# Fitting a helical minibinder to the strands of holo-[acyl-carrier-protein] synthase

An exposed β-sheet poses a mixed chemical problem: a binder must cover hydrophobic side chains while accommodating the charges and backbone groups among them. Here the sheet belongs to holo-[acyl-carrier-protein] synthase from Hyphomicrobiales, and the binder is a three-helix protein of 63 residues. All structures and binding outcomes described here come from computation, not measurement.

Target sequence: MILGLGSDLVNVKRIRRSVDGLGERWVNKVLVRGEIERASAWNDAMYIAKLFAAKEACSKALGTGMMNGVHWHDFEIVLPNKAIFSNNALHRLNEISGEARQGYVFLDVFCRNGLAGAIVVISNSRVLR

Starting binder: DEDDEKFFKEIEKATMELAKLIKGKKISKKKIKKVKKILEKMIDIIDNPEAVEILRELIRELR

Here is the predicted structure of the unmutated complex.
């Protein structure tokens, strides 16, 4: 059973403008330390755009967006397809998973034509067969 | 790409309709058909095979 579905599409040029204009401080507000450490550079706009889109998609799949206590640092994205939920995002995931607390997160991230996109599916079952 | 942006807006709309269905609200058969078509298109672009199988299961459950 699908518990949530979210998507986001981000213009890489918009991310580049934010990085250039607001600097490393802005990047640190969006990305967690592990994500920054895995980056080839702190200002890698394509990498940041992918993570930005993935986190937005995760928050939408939870039904919260980046509000109601759910923030950017509640998500850690490990490309190509892993999303780790913590803090309030994890609490929300457990809430929508019910008593079983078996919320599985499936992530797909892609980029093309200067856009970074993400699709997130949350389910109460892993695909068995 | 402007086609990709339109497609992602359609996905967002489909997720809103699915949220209504999960909460026990009625959605029209016309909207269910549209949601199914959007989910089928999502499967065409998704690389993650586990996500594909979950979405196929959802499509089979929608009536």
């Amino acid at each position: 059973m699908i518990l949530g579905l979210g998507s986001d599409l981000v213009n890489v040029k918009r991310i580049r403008r934010s990085v250039d204009g607001l600097g490393e401080r802005w990047v640190n507000k969006v990305l967690v330390r592990g994500e920054i450490e895995r980056a080839s550079a702190w200002n890698d706009a394509m990498y940041i755009a992918k993570l930005f889109a993935a986190k937005e998609a995760c928050s939408k799949a939870l039904g919260t967006g980046m509000m109601n206590g759910v923030h950017w640092h509640d998500f850690e994205i490990v490309l190509p397809n892993k999303a780790i939920f913590s803090n309030n995002a994890l609490h929300r995931l457990n809430e929508i998973s019910g008593e079983a607390r078996q919320g599985y997160v499936f992530l797909d991230v892609f980029c093309r034509n200067g856009l970074a996109g993400a699709i997130v599916v949350i389910s109460n079952s892993r695909v068995l067969r | 790409d402007e086609d990709d942006e339109k497609f992602f807006k359609e996905i967002e709309k489909a997720t809103m309709e699915l949220a209504k269905l999960i909460k026990g609200k009625k959605i029209s058969k016309k909207k269910i058909k549209k949601v199914k078509k959007i989910l089928e298109k999502m499967i065409d672009i998704i690389d993650n095979p586990e996500a594909v199988e979950i979405l196929r299961e959802l499509i089979r459950e929608l009536r």

At the start, binder helix 1 lies along the target strand bearing Leu5 to Leu9, and helix 2 meets target Phe110 and Ile119. The following loop hydrogen-bonds to target Leu107 and Asp108, and helix 3 covers target Ile2 and Phe106. Each candidate is built from the running best and compared with it.

## Helix 1 and helix 3 on the sheet

The first candidate carries A19W, at a helix 1 alanine with no steady target contact. Computed binding is essentially unchanged, and the starting design stays. The indole lies against target Gly4, Ala61, Leu62, Gly63 and Ile96 and hydrogen-bonds to the backbone of target Lys60, yet these additions bring no evident benefit.

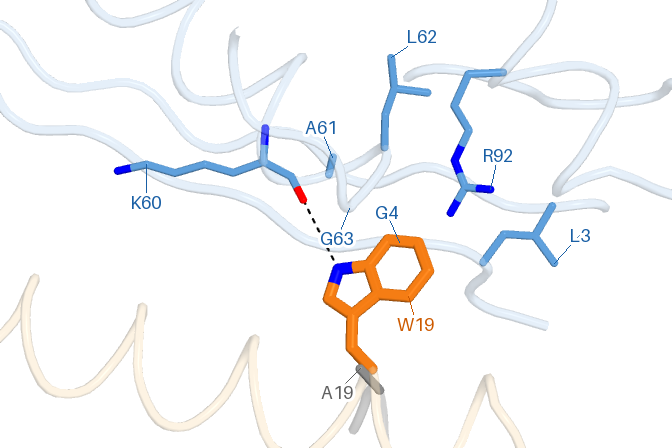
A19W, with the old side chain in gray, the new one in orange, and target residues including Gly4, Lys60 and Leu62 in blue. Here and below, any dashes link polar atoms that lie close in one sampled model; the description keeps to bonds found in a majority of the models.

Next come D4W, F8L and N48K. Binder Asp4 forms a salt bridge with target Arg112, binder Phe8 touches target Ser7, Asp8, Leu9 and Phe110, and binder Asn48 hydrogen-bonds to target Leu107 and Asp108. This candidate is predicted to bind worse and cannot be placed reliably. Losing the charge pair, the ring or the amide could each be responsible.

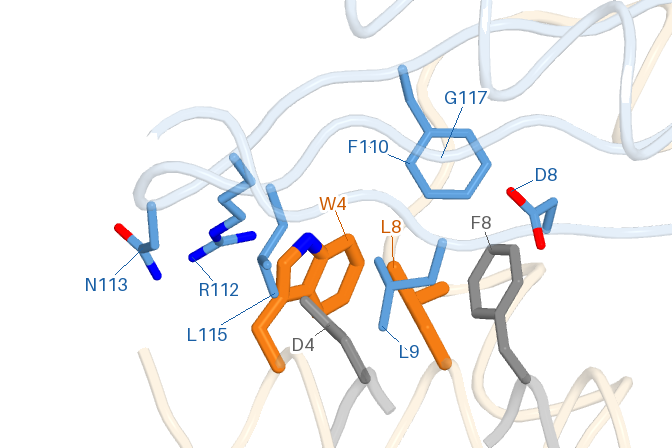
F8L and D4W near target Leu9, Phe110 and Arg112.

A19W returns alongside A51V, which replaces a helix 3 alanine that only grazes target Phe106. Computed binding goes up sharply, making this the running best. Binder Val51 rests on that ring, while Trp19 now lies over target Leu3, Gly4 and Leu5. Binder Phe8 gains target Leu115 and Ala116, and the salt bridge from binder Glu12 to target Lys60 disappears. Since tryptophan alone changes little, the valine probably helps seat the binder so that the indole covers the backbone exposed at the glycine. Valine alone is untested.

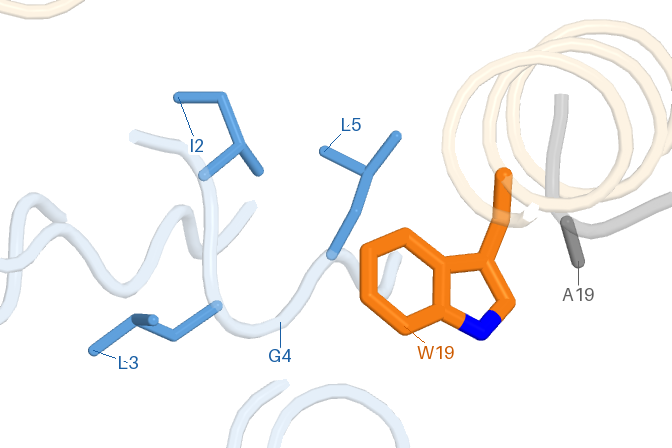
A19W beside target Ile2 through Leu5, with the old binder laid onto the new pose.

## The loop beside target Asp108

D47L replaces a binder aspartate whose backbone hydrogen-bonds to target Asp108. The candidate is predicted to bind far worse, and no dependable pose emerges. Leucine has the same backbone groups, so the loop may need a small or polar side chain here to hold its shape.

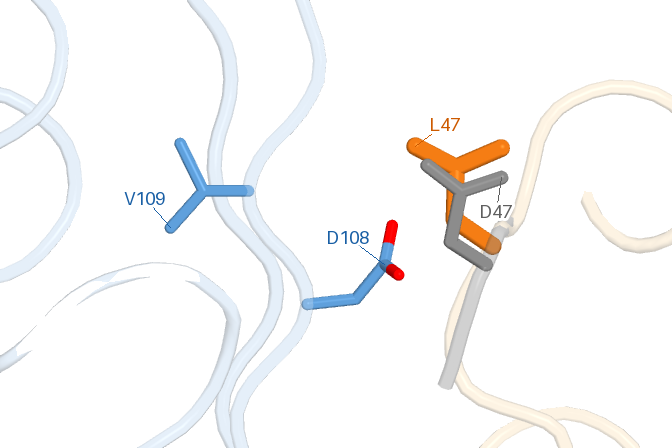
D47L beside target Asp108 and Val109.

One position earlier, I46L alters a binder isoleucine that leans on target Asp108. Computed binding goes up, and the replacement is kept. Leu46 retains that contact and also reaches target Phe110, while binder Val51 picks up target Leu107. Moving the branch point away from the backbone probably lets the same hydrophobic volume fit more comfortably.

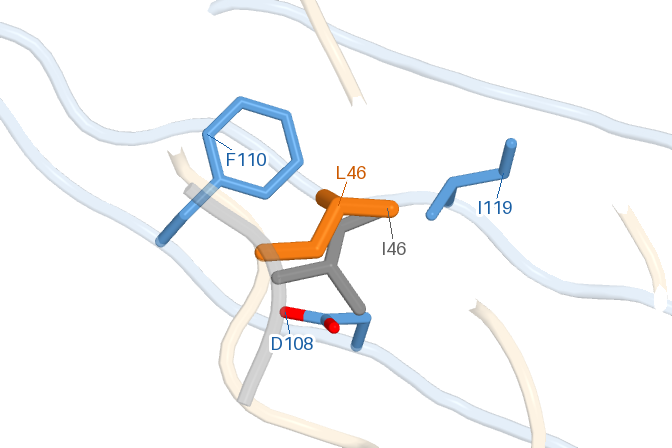
I46L among target Asp108, Phe110 and Ile119.

L46W then exchanges that leucine, which touches target Asp108 and Phe110, for tryptophan. Computed binding goes down steeply, so leucine stays. The binder's placement becomes uncertain, plausibly because the rigid indole is too large for this space.

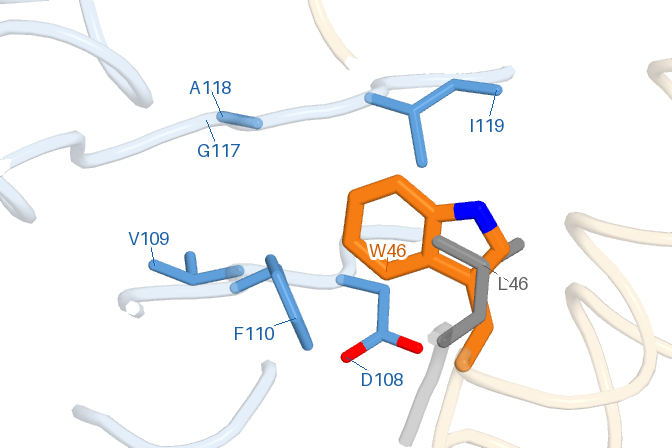
L46W with target Asp108, Phe110, Gly117 and Ile119.

## The helix faces along the strands

E5A and I54V come together. Binder Glu5 just brushes target Leu9 and Leu115, whereas binder Ile54 sits against target Phe106, Val121 and Leu128. The pair is predicted to bind far worse. Ala5 makes no steady contact, and Val54 keeps the isoleucine's partners and adds target Ile2. Binder Phe8 loses target Ala116 and Gly117, suggesting a shift in helix 1, but the contacts do not readily explain so large a drop.

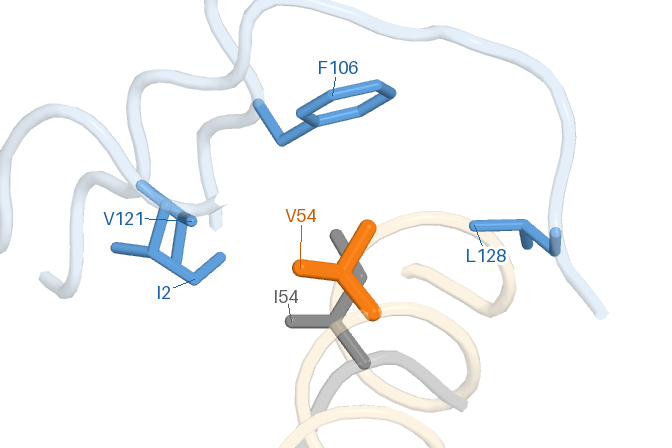
I54V among target Ile2, Phe106, Val121 and Leu128.

Another candidate combines E5W, at the same glutamate, with T15M. Binder Thr15 lies over target Leu5, Gly6 and Ser7 and hydrogen-bonds to the serine. Computed binding goes down. Trp5 does engage target Leu9 and Leu115, but Met15 keeps only target Leu5, and binder Phe8 again loses target Ala116. Methionine may be too long where helix and strand approach closely, though the tryptophan could also be at fault.

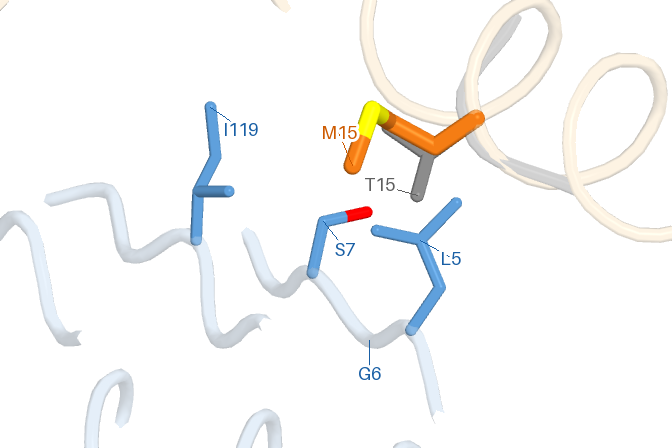
T15M near target Leu5, Gly6, Ser7 and Ile119.

T15S trims the same threonine, while V51N replaces the binder valine touching target Phe106, Leu107 and Asp108. The result is predicted to bind far worse and has no trustworthy pose. Both replacements remove nonpolar surface from the interface, a likely cost that cannot be divided between them.

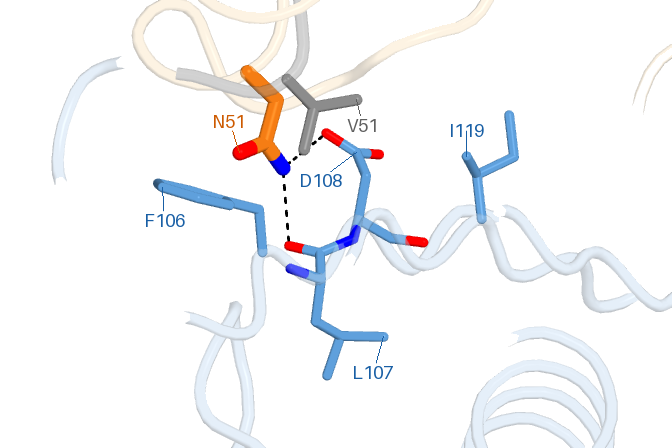
V51N beside target Phe106, Leu107 and Asp108.

E2S, E12V and T15V all fall in helix 1. Binder Glu2 has no steady partner, and Thr15 still bonds to target Ser7. Binder Glu12 touches target Asp8 and Leu9, hydrogen-bonding to the leucine's backbone but bringing its charge near the aspartate. This candidate is predicted to bind better, and all three replacements carry forward.

Ser2 stays free, Val12 touches target Asp8, Val15 covers target Leu5 through Ser7, and binder Leu58 regains target Ile2. Relief of charge repulsion may outweigh the lost hydrogen bonds, and valine offers threonine's shape without a hydroxyl to strip of water. Neither effect is isolated.

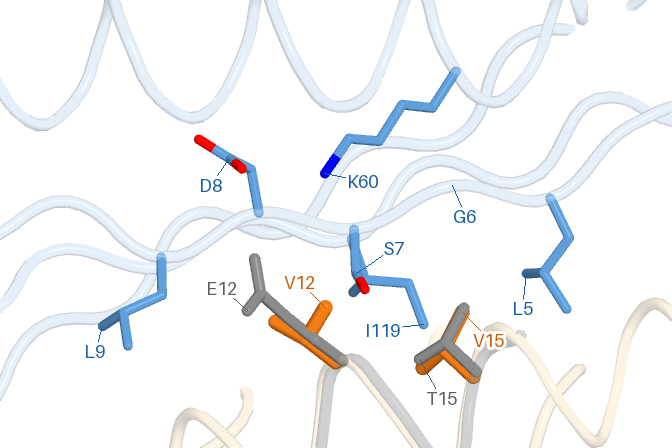
T15V and E12V along target Leu5 through Leu9.

I45V and L58I change binder residues that contact target Phe110 and Ile2, respectively. With these, computed binding goes down. Both new side chains keep the same partners, so the contacts offer no explanation, although a shorter or differently branched chain may fit less snugly.

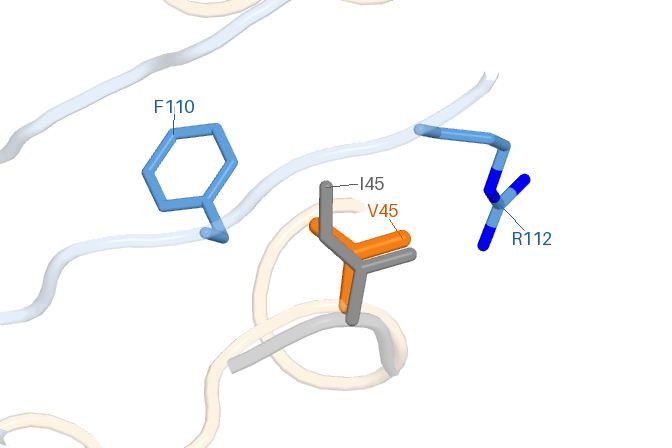
I45V beside target Phe110 and Arg112.

## The rim, the loop and helix 1

K9L, S28P and D47T are tried together. Binder Lys9 skims target Leu9, binder Ser28 has no steady contact, and binder Asp47 makes its backbone bond to target Asp108 with the like charges close together. Computed binding holds level, and the running best stands. The new leucine meets target Leu9, the proline stays off the target, and Thr47 keeps the backbone bond while adding another hydrogen bond to target Asp108. The tidier chemistry yields no clear net gain.

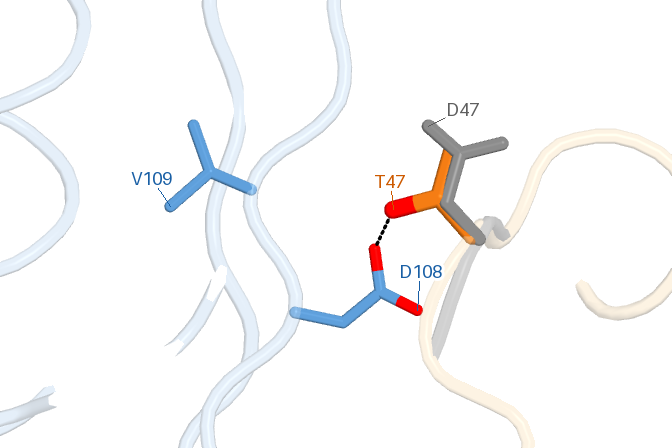
D47T next to target Asp108 and Val109.

V15T and W19F alter the binder valine over target Leu5 through Ser7 and the tryptophan now spanning target Ile2 through Leu5. The combination is predicted to bind worse. Thr15 recovers its hydrogen bond to target Ser7 but loses Gly6, and Phe19 falls short of target Ile2. Reduced coverage of this strand is the likely cost, from either replacement or both.

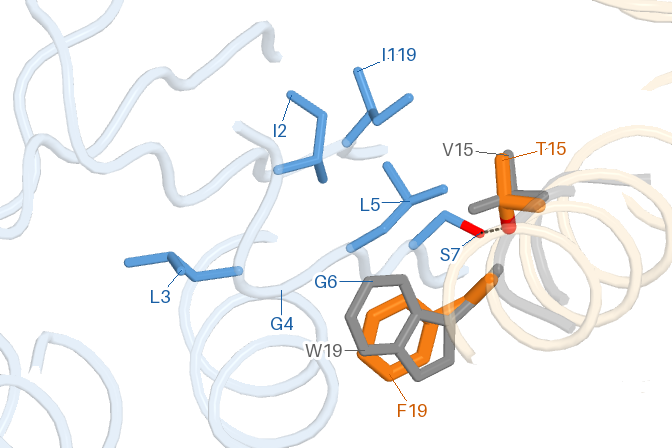
W19F and V15T along target Ile2 through Ser7.

E50D shortens a helix 3 glutamate lying against target Phe106. There is no appreciable change in computed binding, and glutamate is retained. Aspartate reaches the same ring, suggesting that the extra methylene matters little.

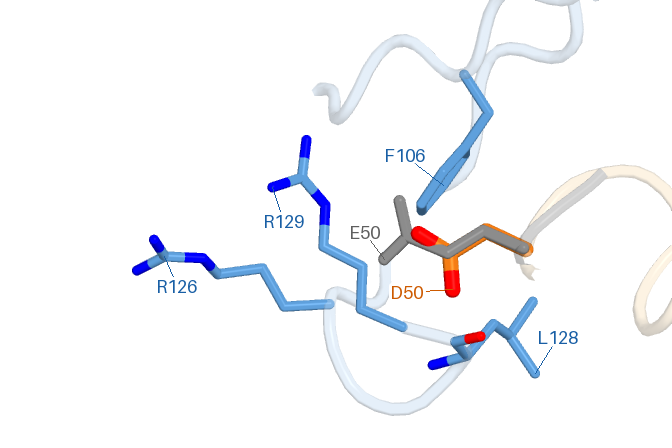
E50D near target Phe106, Arg126 and Leu128.

V12A, L18P and L46R replace binder residues that touch, in turn, target Asp8, target Leu5, and target Asp108 with Phe110. Computed binding goes down a long way, leaving no reliable pose. Proline probably disrupts helix 1, and arginine may bury a charge despite the nearby aspartate, but no replacement can be singled out.

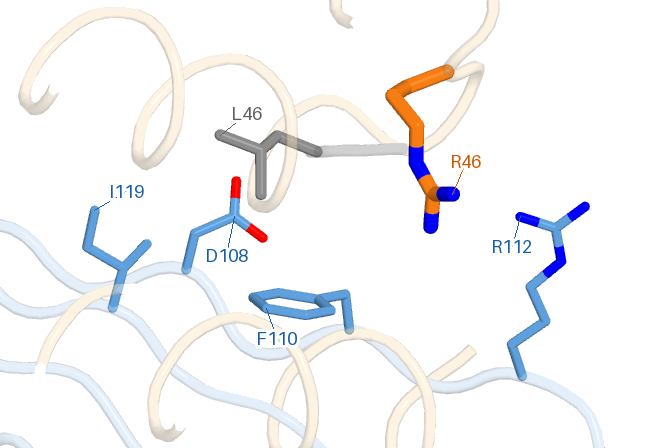
L46R near target Asp108, Phe110 and Arg112, with the variant laid onto the earlier design's pose.

D47T is also tried alone, at the binder aspartate whose backbone bonds to target Asp108. It is predicted to bind about as well as the running best and is not adopted. Threonine again keeps that bond, adds another and removes the like charge, while binder Met42 gains target Phe110 and binder Ile54 loses target Leu128. The loop apparently accepts either small polar residue.

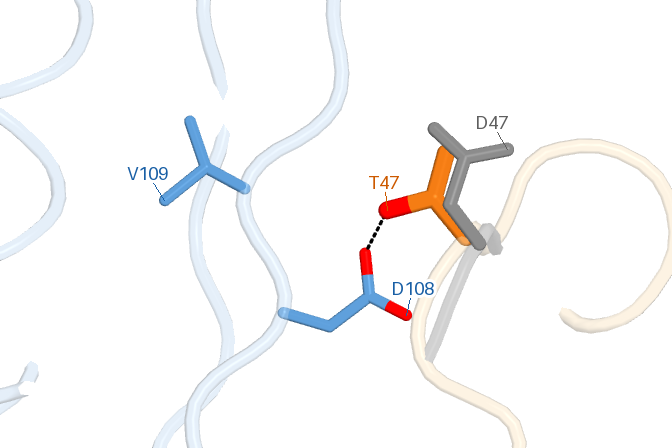
D47T with target Asp108 and Val109.

## The interface as a whole

The overall best carries E2S, E12V, T15V, A19W, I46L and A51V. It is predicted to bind far better than the start, and its interface is modelled with confidence.

Final binder: DSDDEKFFKEIVKAVMELWKLIKGKKISKKKIKKVKKILEKMIDILDNPEVVEILRELIRELR

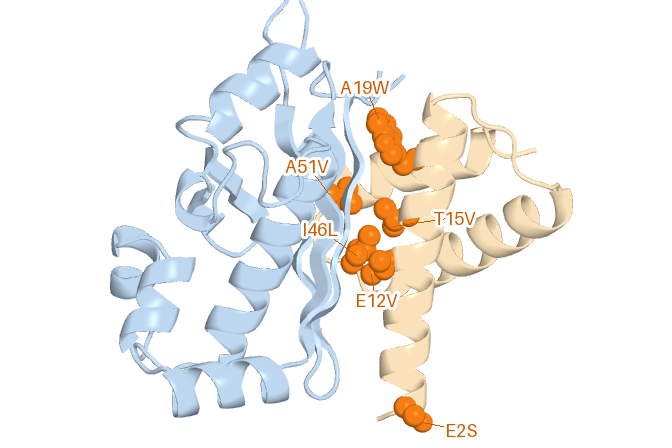
The final complex, with the target in pale blue, the binder in pale orange and the side chains that differ from the start as orange spheres.

The predictions favor a closely fitted hydrophobic face on helix 1. Binder Phe8 nestles among target Leu9, Phe110 and Leu115 through Gly117, with binder Asp4 pairing with target Arg112 nearby. An uncharged Val12 faces target Asp8, a compact Val15 covers target Gly6, and a broad Trp19 spans target Ile2 through Leu5. These preferences rest mostly on grouped replacements.

Across the rest of the binder, they favor Leu46 and probably Ile45 against target Phe110, and Val51, in the company of Trp19, against target Phe106. Binder Ile54 and Leu58 extend that nonpolar cover. In the binder's loop, Asp or Thr at position 47 and Asn48 supply hydrogen bonds to the target strand around Asp108.

The predictions argue most directly against tryptophan at binder position 46 and leucine at 47. Less certainly, they disfavor a polar residue at 51, methionine or serine at 15, proline within helix 1, and smaller versions of the hydrophobic side chains already resting on the sheet.